# Nanobody design against a bacterial RNA helicase

The target was a bacterial RNA helicase, possibly just one domain of it.

Target sequence: MFFVQLNKWFHINCLSKIGGYMKILKLMLDFGEGPICTEYFDEEKGRLLTGIEKVDNDKELWDINETIQELFTSYYHFDYNDQACFFDEEQEKKDKYKMLALLEKLKKRLYEINDGSFEIDDKETERVKNL

The site spanned helices, strands and loops, mixing aromatic side chains with acidic ones. The binder was a 124-residue nanobody, numbered sequentially along its chain rather than by an antibody scheme.

Starting sequence: QVQLVESGGGLVQTGDSLRLSCAASGRTSSIKTMGWFRQAPGKERELVAAIILLGNITYYADFAKGRFTISRDNAKNMLYLRMSSLKPEDTAVYYCAAGARSKFSDDPGEYVYWGQGTQVTVSS

Predicted structure:
């Protein structure tokens, strides 16, 4: 188990546009975030959104997303005295198959709702396969 | 629809301690990170300290390390900044801020809610 310090973050744009006609939806995990990457906070709705209406409004998709996010976030263990955390690499390896199944479920739902208006940039499935 | 209200600022002398408070109200479930910024006259607003609510993980700017302590009371929706060994260069308006992402950022644009600020003045 390695020590991982939470560092100051550059804002990562999780949603990229290509030519303004096709949106790229990035899938990427981080502590307390992802896999669906959001772009902005909507004050009226009180939550972070992708800006892709079919994605933002699909309840089933966000339920799956929350399950994956909670699983991934559970790998972080904190040492409050040193302001450091441990990432449990061994637990992530043990959960490899479970995470791959959840990621597949998420992508299947994304495929079902995609009317051709966005593409998926999956930064996680290949990483998890190689654990 | 979150309101942040700071209190506890004032005039103190070099070497004194002071505790700032920030009361959060409204739809606070959207908040993932809280922090303190400060802005001295003629300077940019700068991060002092932050806390990620999931896990109560804290971050301090270099000038604050060893002197300032950020803390939170979840039951009261209160954020605190205890400042000790205060110096004249700590004179600033102190702002409570809240972000919707579980990450530290020194970019004020990453914080979606702000208080009105409380003045801290440290005399020599």
């Amino acid at each position: 188990m390695f020590f991982v310090q939470l560092n100051k973050w550059f804002h990562i744009n999780c949603l990229s546009k290509i030519g303004g006609y096709m949106k790229i939806l990035k899938l990427m995990l981080d502590f307390g975030e992802g896999p669906i990457c959001t772009e902005y906070f909507d004050e009226e709705k009180g939550r972070l959104l992708t800006g892709i209406e079919k994605v933002d409004n699909d309840k089933e998709l966000w339920d799956i997303n929350e399950t994956i996010q909670e699983l991934f976030t559970s790998y972080y263990h904190f040492d409050y005295n040193d302001q450091a955390c441990f990432f449990d690499e061994e637990q992530e390896k043990k959960d490899k198959y479970k995470m791959l199944a959840l990621l597949e479920k998420l992508k299947k739902r994304l495929y079902e709702i995609n009317d051709g208006s966005f593409e998926i940039d999956d930064k996680e499935t290949e990483r998890v396969k190689n654990l | 629809q979150v309101q942040l209200v700071e209190s506890g600022g004032g005039l103190v002398q070099t070497g004194d301690s002071l505790r700032l408070s920030c009361a959060a109200s409204g739809r606070t479930s959207s908040i993932k990170t809280m922090g303190w910024f400060r802005q001295a006259p003629g300077k940019e607003r700068e991060l002092v300290a932050a806390i990620i609510l999931l896990g109560n993980i804290t971050y301090y700017a270099d000038f604050a390390k060893g002197r300032f302590t950020i803390s939170r009371d979840n039951a009261k929706n209160m954020l605190y900044l205890r400042m000790s060994s205060l110096k004249p260069e700590d004179t600033a308006v102190y702002y409570c801020a809240a972000g919707a992402r579980s990450k530290f950022s020194d970019d004020p644009g990453e914080y979606v809610y702000w208080g009105q600020g409380t003045q801290v003045t440290v005399s020599s």

At the start, the binder's CDR2 lay against target Phe31 and Phe78, while CDR3 reached target Glu33, Thr38, Phe41 and Leu48. All structures and binding effects here were computed, not measured. Each variant was built on the best design so far, called the reference, and compared with it.

## 1. T58S

Binder Thr58, in CDR2, only grazed target Gln83. The model said T58S strengthened the interface, and this variant became the reference.

Ser58 touched that glutamine just as lightly. Elsewhere, binder Lys103 gained a salt bridge to target Asp30, and binder Gln1 and Tyr113 reached target Glu43. The local contacts did not explain the gain.

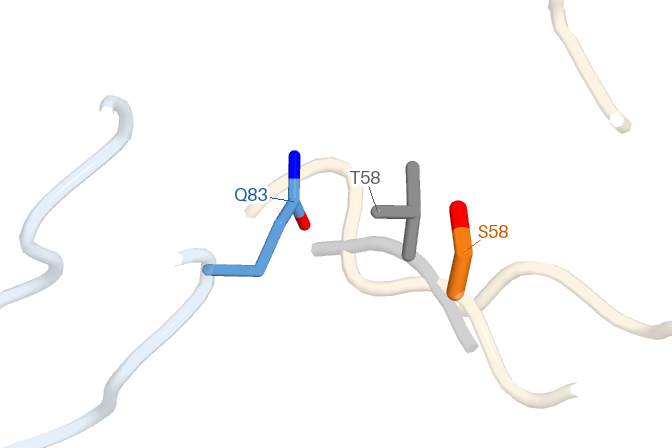
T58S beside target Gln83, with the old side chain in gray, the new one in orange and target residues in blue. These views use one predicted model apiece and draw its polar contacts as dashes; the text goes by what most predictions agree on, which may be fewer bonds.

## 2. S102G

Binder Ser102, in CDR3, rested against target Phe31 and hydrogen-bonded through its backbone to target Glu33. With S102G, binding would probably be severely compromised.

Glycine barely reached Phe31, the bond to Glu33 disappeared, and contacts with target Phe41 and Glu43 were lost elsewhere. Removing the side chain likely cost packing and loosened the loop.

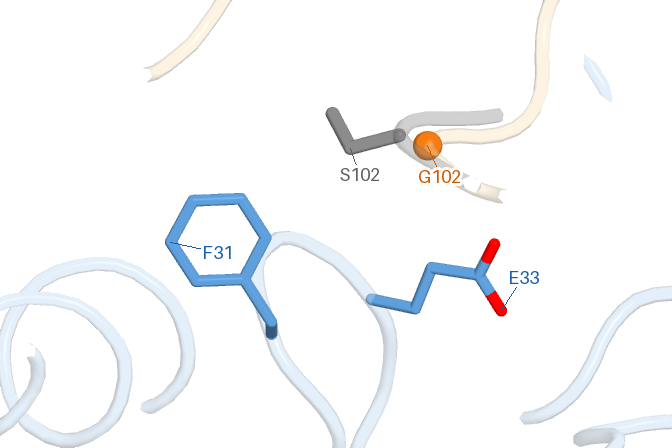
S102G with target Phe31 and Glu33.

## 3. I52A, G55L and K103A

In CDR2, binder Ile52 brushed target Leu6 and Phe31, and binder Gly55 brushed target Phe78. In CDR3, Lys103 lay against target Ile12 and paired with target Asp30. The binder with I52A, G55L and K103A was predicted to bind less avidly than the reference.

Leu55 settled against both phenylalanines, but Ala52 had no lasting contact and Ala103 only skimmed target Glu33. Losing the salt bridge may have outweighed the new packing, though no replacement was isolated.

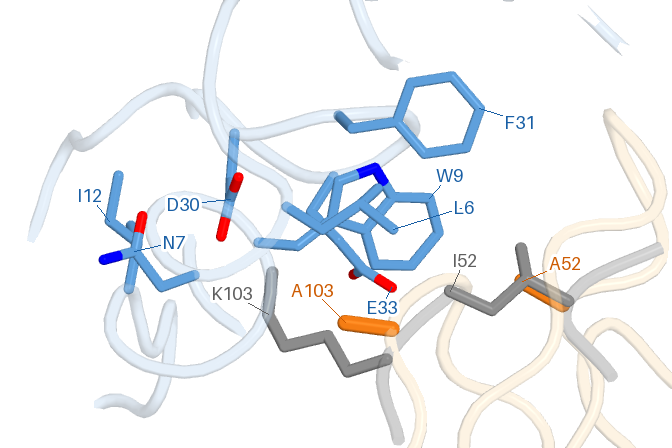
K103A and I52A among target Leu6, Trp9, Ile12, Asp30, Phe31 and Glu33.

## 4. A100T, S105Q and D107K

In the binder's CDR3, Ala100 sat against target Phe41 and Leu48, Ser105 grazed target Trp9, and Asp107 had no lasting contact. Given A100T, S105Q and D107K, the variant was expected to fall far short of the reference in binding.

The complex could not be modelled reliably. A hydroxyl beside a hydrophobic patch or the charge reversal could have contributed, but the cause remained unresolved.

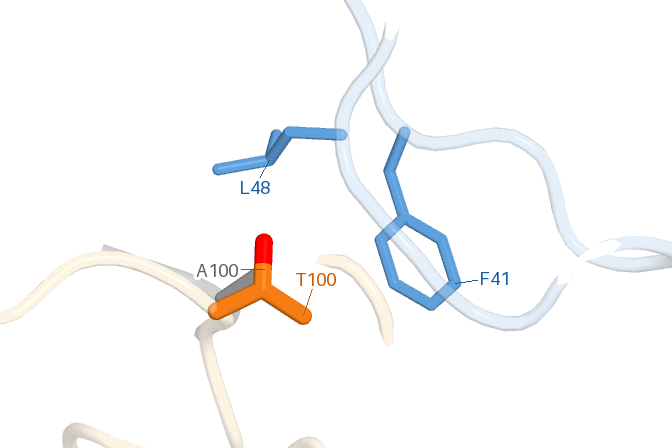
A100T beside target Phe41 and Leu48, with the variant laid onto the earlier pose.

## 5. R101Y and D106Y

Binder Arg101 formed a salt bridge with target Glu33, hydrogen-bonded to target Thr38, and lay along target Ile12 and Leu48. Binder Asp106, also in CDR3, had no steady partner. The model said R101Y with D106Y greatly weakened the interface.

No dependable binding position emerged. Arginine's loss was the likelier cause, since tyrosine lacks its charge and flexible reach, but the two changes were confounded.

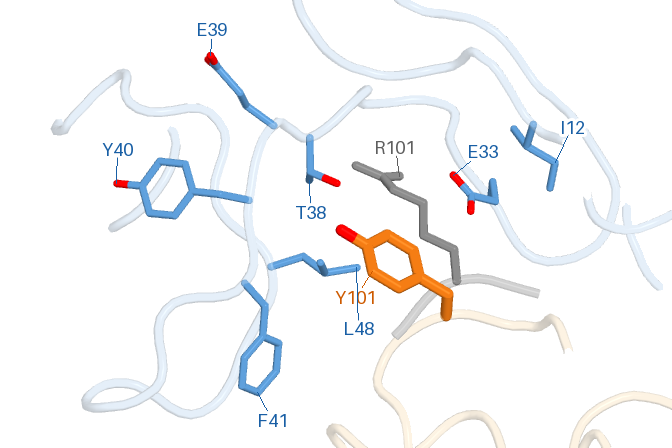
R101Y among target Ile12, Glu33, Thr38, Phe41 and Leu48.

## 6. D106F and P108L

Neither Asp106 nor Pro108, in the binder's CDR3, touched the target consistently. With D106F and P108L, binding would probably be improved, and both were carried forward.

Phe106 met target Phe10 while Leu108 stayed clear of the target, and binder Gln1 lost its bond to target Glu43. The new aromatic pairing was a plausible source of the gain, although removing proline could also have altered the loop.

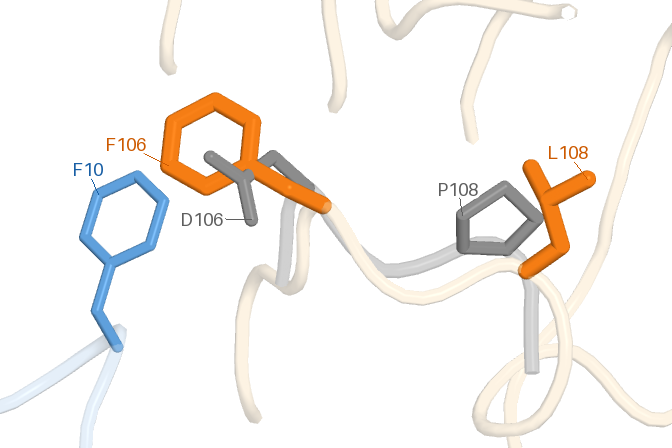
D106F and P108L with target Phe10.

## 7. I52A, L54S and Y59T

In the binder's CDR2, Ile52 now contacted target Trp9, Leu54 target Phe31, and Tyr59 target Phe10. The binder with I52A, L54S and Y59T was predicted to bind far less avidly than the reference.

Its placement on the target was uncertain. Each replacement shortened a side chain facing an aromatic ring, so their combined loss of hydrophobic surface was a likely reason.

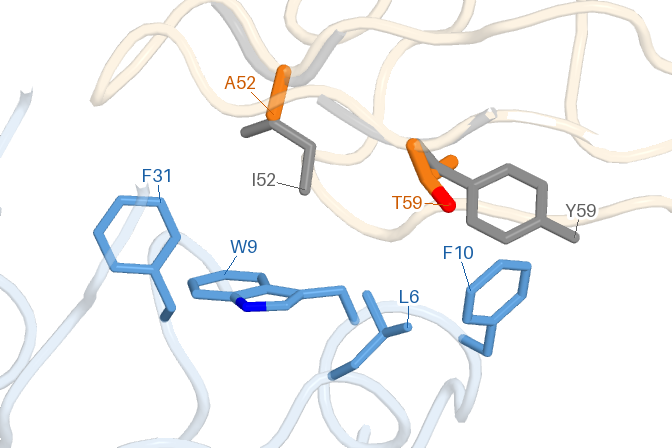
Y59T and I52A near target Leu6, Trp9, Phe10 and Phe31, with the variant laid onto the earlier pose.

## 8. G55Q, A100Y and F104L

Binder Gly55 lightly touched target Phe78, and binder Ala100 lay against target Phe41 and Leu48. In CDR3, Phe104 nestled against target Trp9 and Phe10, with a backbone-to-backbone hydrogen bond to Trp9. Given G55Q, A100Y and F104L, predicted binding fell far short of the reference.

The model found no convincing arrangement. Crowding at the two small positions and loss of the ring at 104 were both possible explanations.

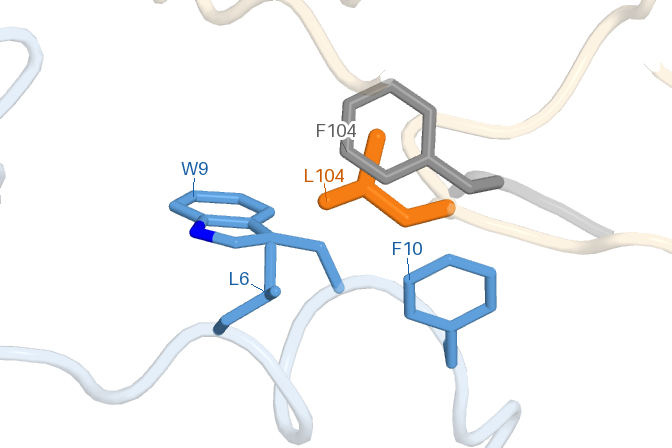
F104L near target Leu6, Trp9 and Phe10, with the variant laid onto the earlier pose.

## 9. A100V

Binder Ala100 contacted target Phe41 and Leu48. The model said A100V alone greatly weakened the interface.

The binder shifted, and Val100 kept only Phe41. Binder Arg27, in CDR1, gained a bond to the backbone of target Glu44, but binder Ser102 left target Phe31 and binder Lys103 left target Trp9 and Asp30. With these neighbours, the branched side chain apparently displaced CDR3.

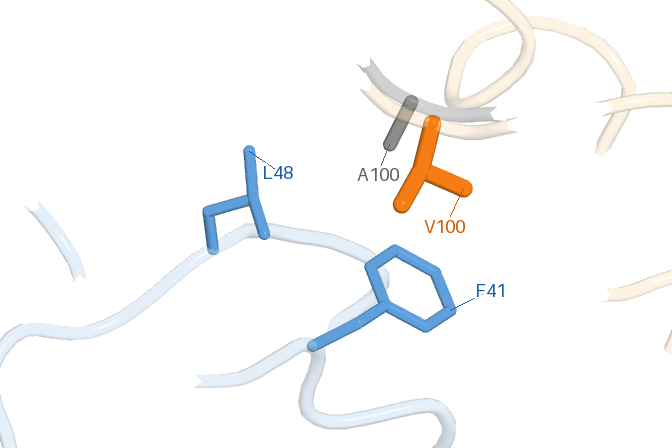
A100V with target Phe41 and Leu48.

## 10. S58T

Binder Ser58 now hydrogen-bonded to target Gln83 through both backbone and side chain. With S58T, binding would probably be about unchanged, so the reference stayed.

Threonine kept the side-chain bond, suggesting that either hydroxyl residue could serve here. This also cautioned against reading much into the first variant's gain.

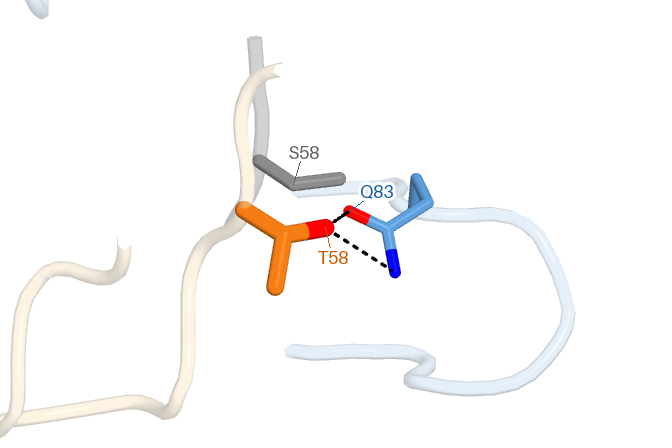
S58T with target Gln83.

## 11. S58T, A100V and S102N

Binder Ser58 bonded to target Gln83, Ala100 met target Phe41 and Leu48, and Ser102 rested on target Phe31. The binder with S58T, A100V and S102N was predicted to bind more avidly than the reference, and all three were carried forward.

Thr58 lost steady contact, while Val100 held both hydrophobic partners. Asn102 hydrogen-bonded to the backbone of target Gly32 and, through its own backbone, to target Glu33. Elsewhere, binder Gln1, Arg27 and Gly55 gained bonds to target Glu43, Glu44 and Tyr80, respectively. Asparagine may have secured the loop so that valine could fit, but it was never tested alone.

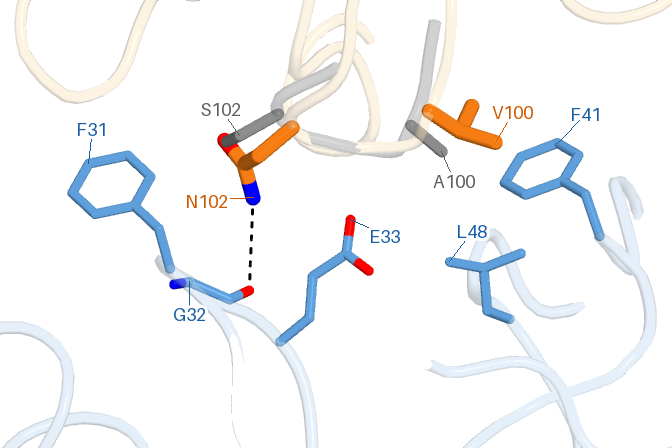
S102N and A100V with target Phe31, Gly32, Glu33, Phe41 and Leu48.

## 12. F106R

Binder Phe106 lay against target Phe10. Given F106R, the variant was expected to fall well short of the reference in binding, a large loss.

Arg106 found no stable partner, and binder Tyr59 and Arg101 lost touch with target Leu6 and Ile12, respectively. Neither aspartate nor arginine had engaged the target here, supporting the inference that this position benefited from an uncharged ring.

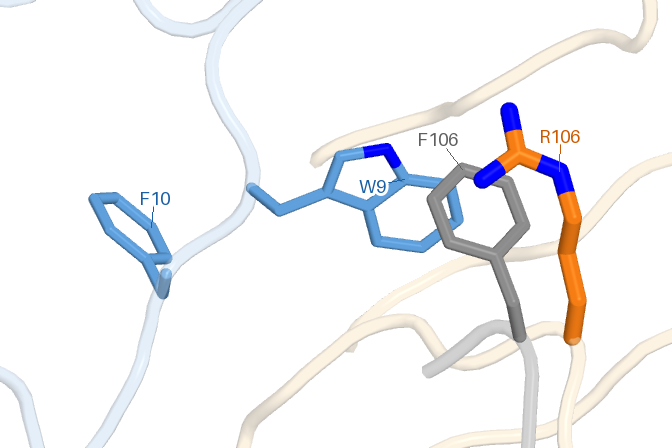
F106R near target Trp9 and Phe10.

## 13. K103Y and Y113K

Binder Lys103 paired with target Asp30, bonded to the backbones of target Lys8 and His11, and lay along target Trp9, His11 and Ile12, despite Lys8's nearby positive charge. Binder Tyr113, in CDR3, touched and hydrogen-bonded to target Glu43. The model said K103Y with Y113K greatly weakened the interface.

Tyr103 contacted target Asn7, Lys8 and His11 but lost Asp30 and the backbone bonds. Lys113 made a salt bridge with Glu43, which apparently could not compensate. Both variants lacking Lys103 had fared worse, though each carried other changes.

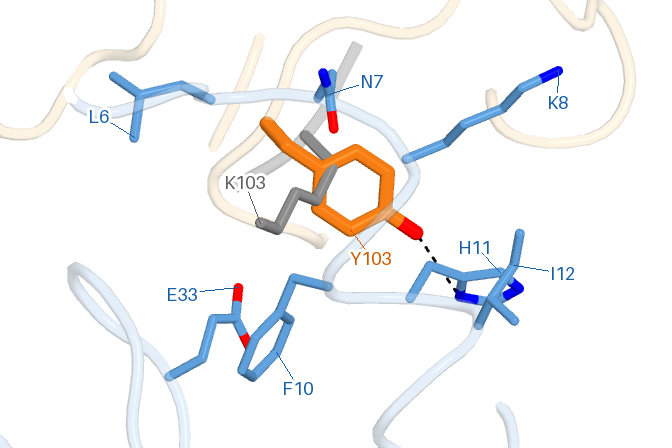
K103Y among target Asn7, Lys8, His11 and Ile12.

## 14. R101L

Binder Arg101 lay along target Ile12 and Leu48, hydrogen-bonding to target Thr38 and the backbone of target Cys14. With R101L, binding would probably be severely compromised.

Leucine retained only Leu48, and CDR2 contacts with target Leu6 and Trp9 also slipped. This single replacement suggested that hydrophobic bulk could not substitute for arginine's length and hydrogen-bonding tip.

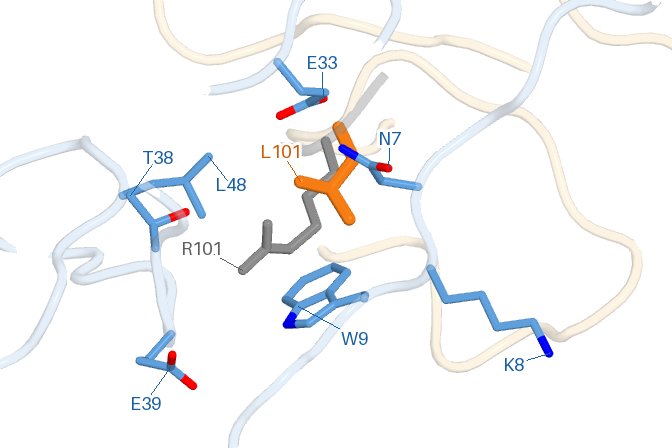
R101L near target Glu33, Thr38 and Leu48.

## 15. G55D

Binder Gly55 made a backbone hydrogen bond to target Tyr80. The binder with G55D was predicted to bind far less avidly than the reference.

That bond survived, but binder Tyr59 lost target Leu6 and Phe10, and binder Arg101 lost target Ile12. Leucine and glutamine had also appeared here only in poorer variants. Perhaps the loop needed glycine's small size or backbone freedom, and a charge beside aromatic rings may have added to the cost.

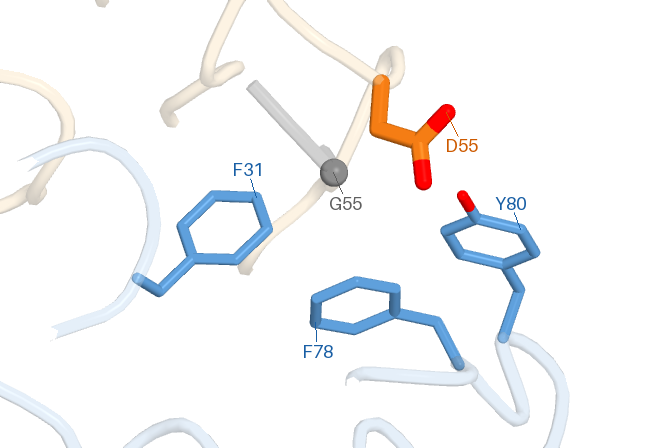
G55D with target Phe31, Phe78 and Tyr80.

## 16. E110L

Binder Glu110, in CDR3, only skimmed target Ile12. Given E110L, the variant was expected to roughly equal the reference in binding, and it was not adopted.

Leucine made the same glancing contact, so this position was probably too peripheral for added hydrophobicity to help.

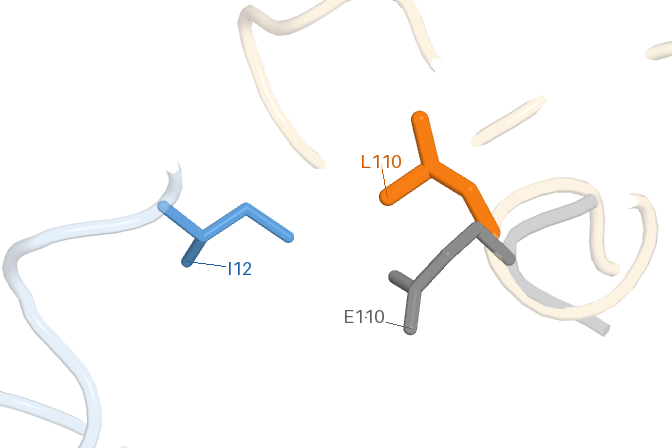
E110L beside target Ile12.

## The resulting design

Variant 11 was the best overall, with a confidently modelled interface and predicted binding far better than the start. It carried A100V, S102N, D106F and P108L, position 58 having returned to threonine.

Final sequence: QVQLVESGGGLVQTGDSLRLSCAASGRTSSIKTMGWFRQAPGKERELVAAIILLGNITYYADFAKGRFTISRDNAKNMLYLRMSSLKPEDTAVYYCAAGVRNKFSFDLGEYVYWGQGTQVTVSS

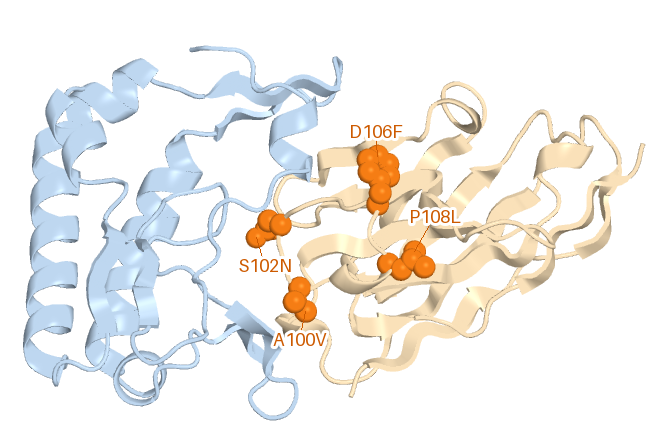
The final complex, with the target in pale blue, the binder in pale orange and side chains that differ from the start as orange spheres.

## What the target wanted

The predictions favored a CDR3 combining polar anchors with aromatic packing. Binder Arg101 supplied long-reaching hydrogen bonds to target Thr38 and Cys14, Asn102 bonded to target Gly32 and Glu33, and Lys103 paired with target Asp30. Binder Phe104 and Phe106 covered the target's Trp9 and Phe10 patch. Binder position 100 suited a small hydrophobic residue against target Phe41 and Leu48, with valine favored only alongside Asn102 and Thr58.

In CDR2, the predictions favored keeping Gly55 and the hydrophobic bulk of Ile52, Leu54 and Tyr59, although those three were only tested in combinations. Binder positions 58 and 110 appeared more tolerant. The clearest changes to avoid, each modelled alone, were leucine at 101, glycine at 102, arginine at 106, aspartate at 55, and valine at 100 without its accompanying replacements.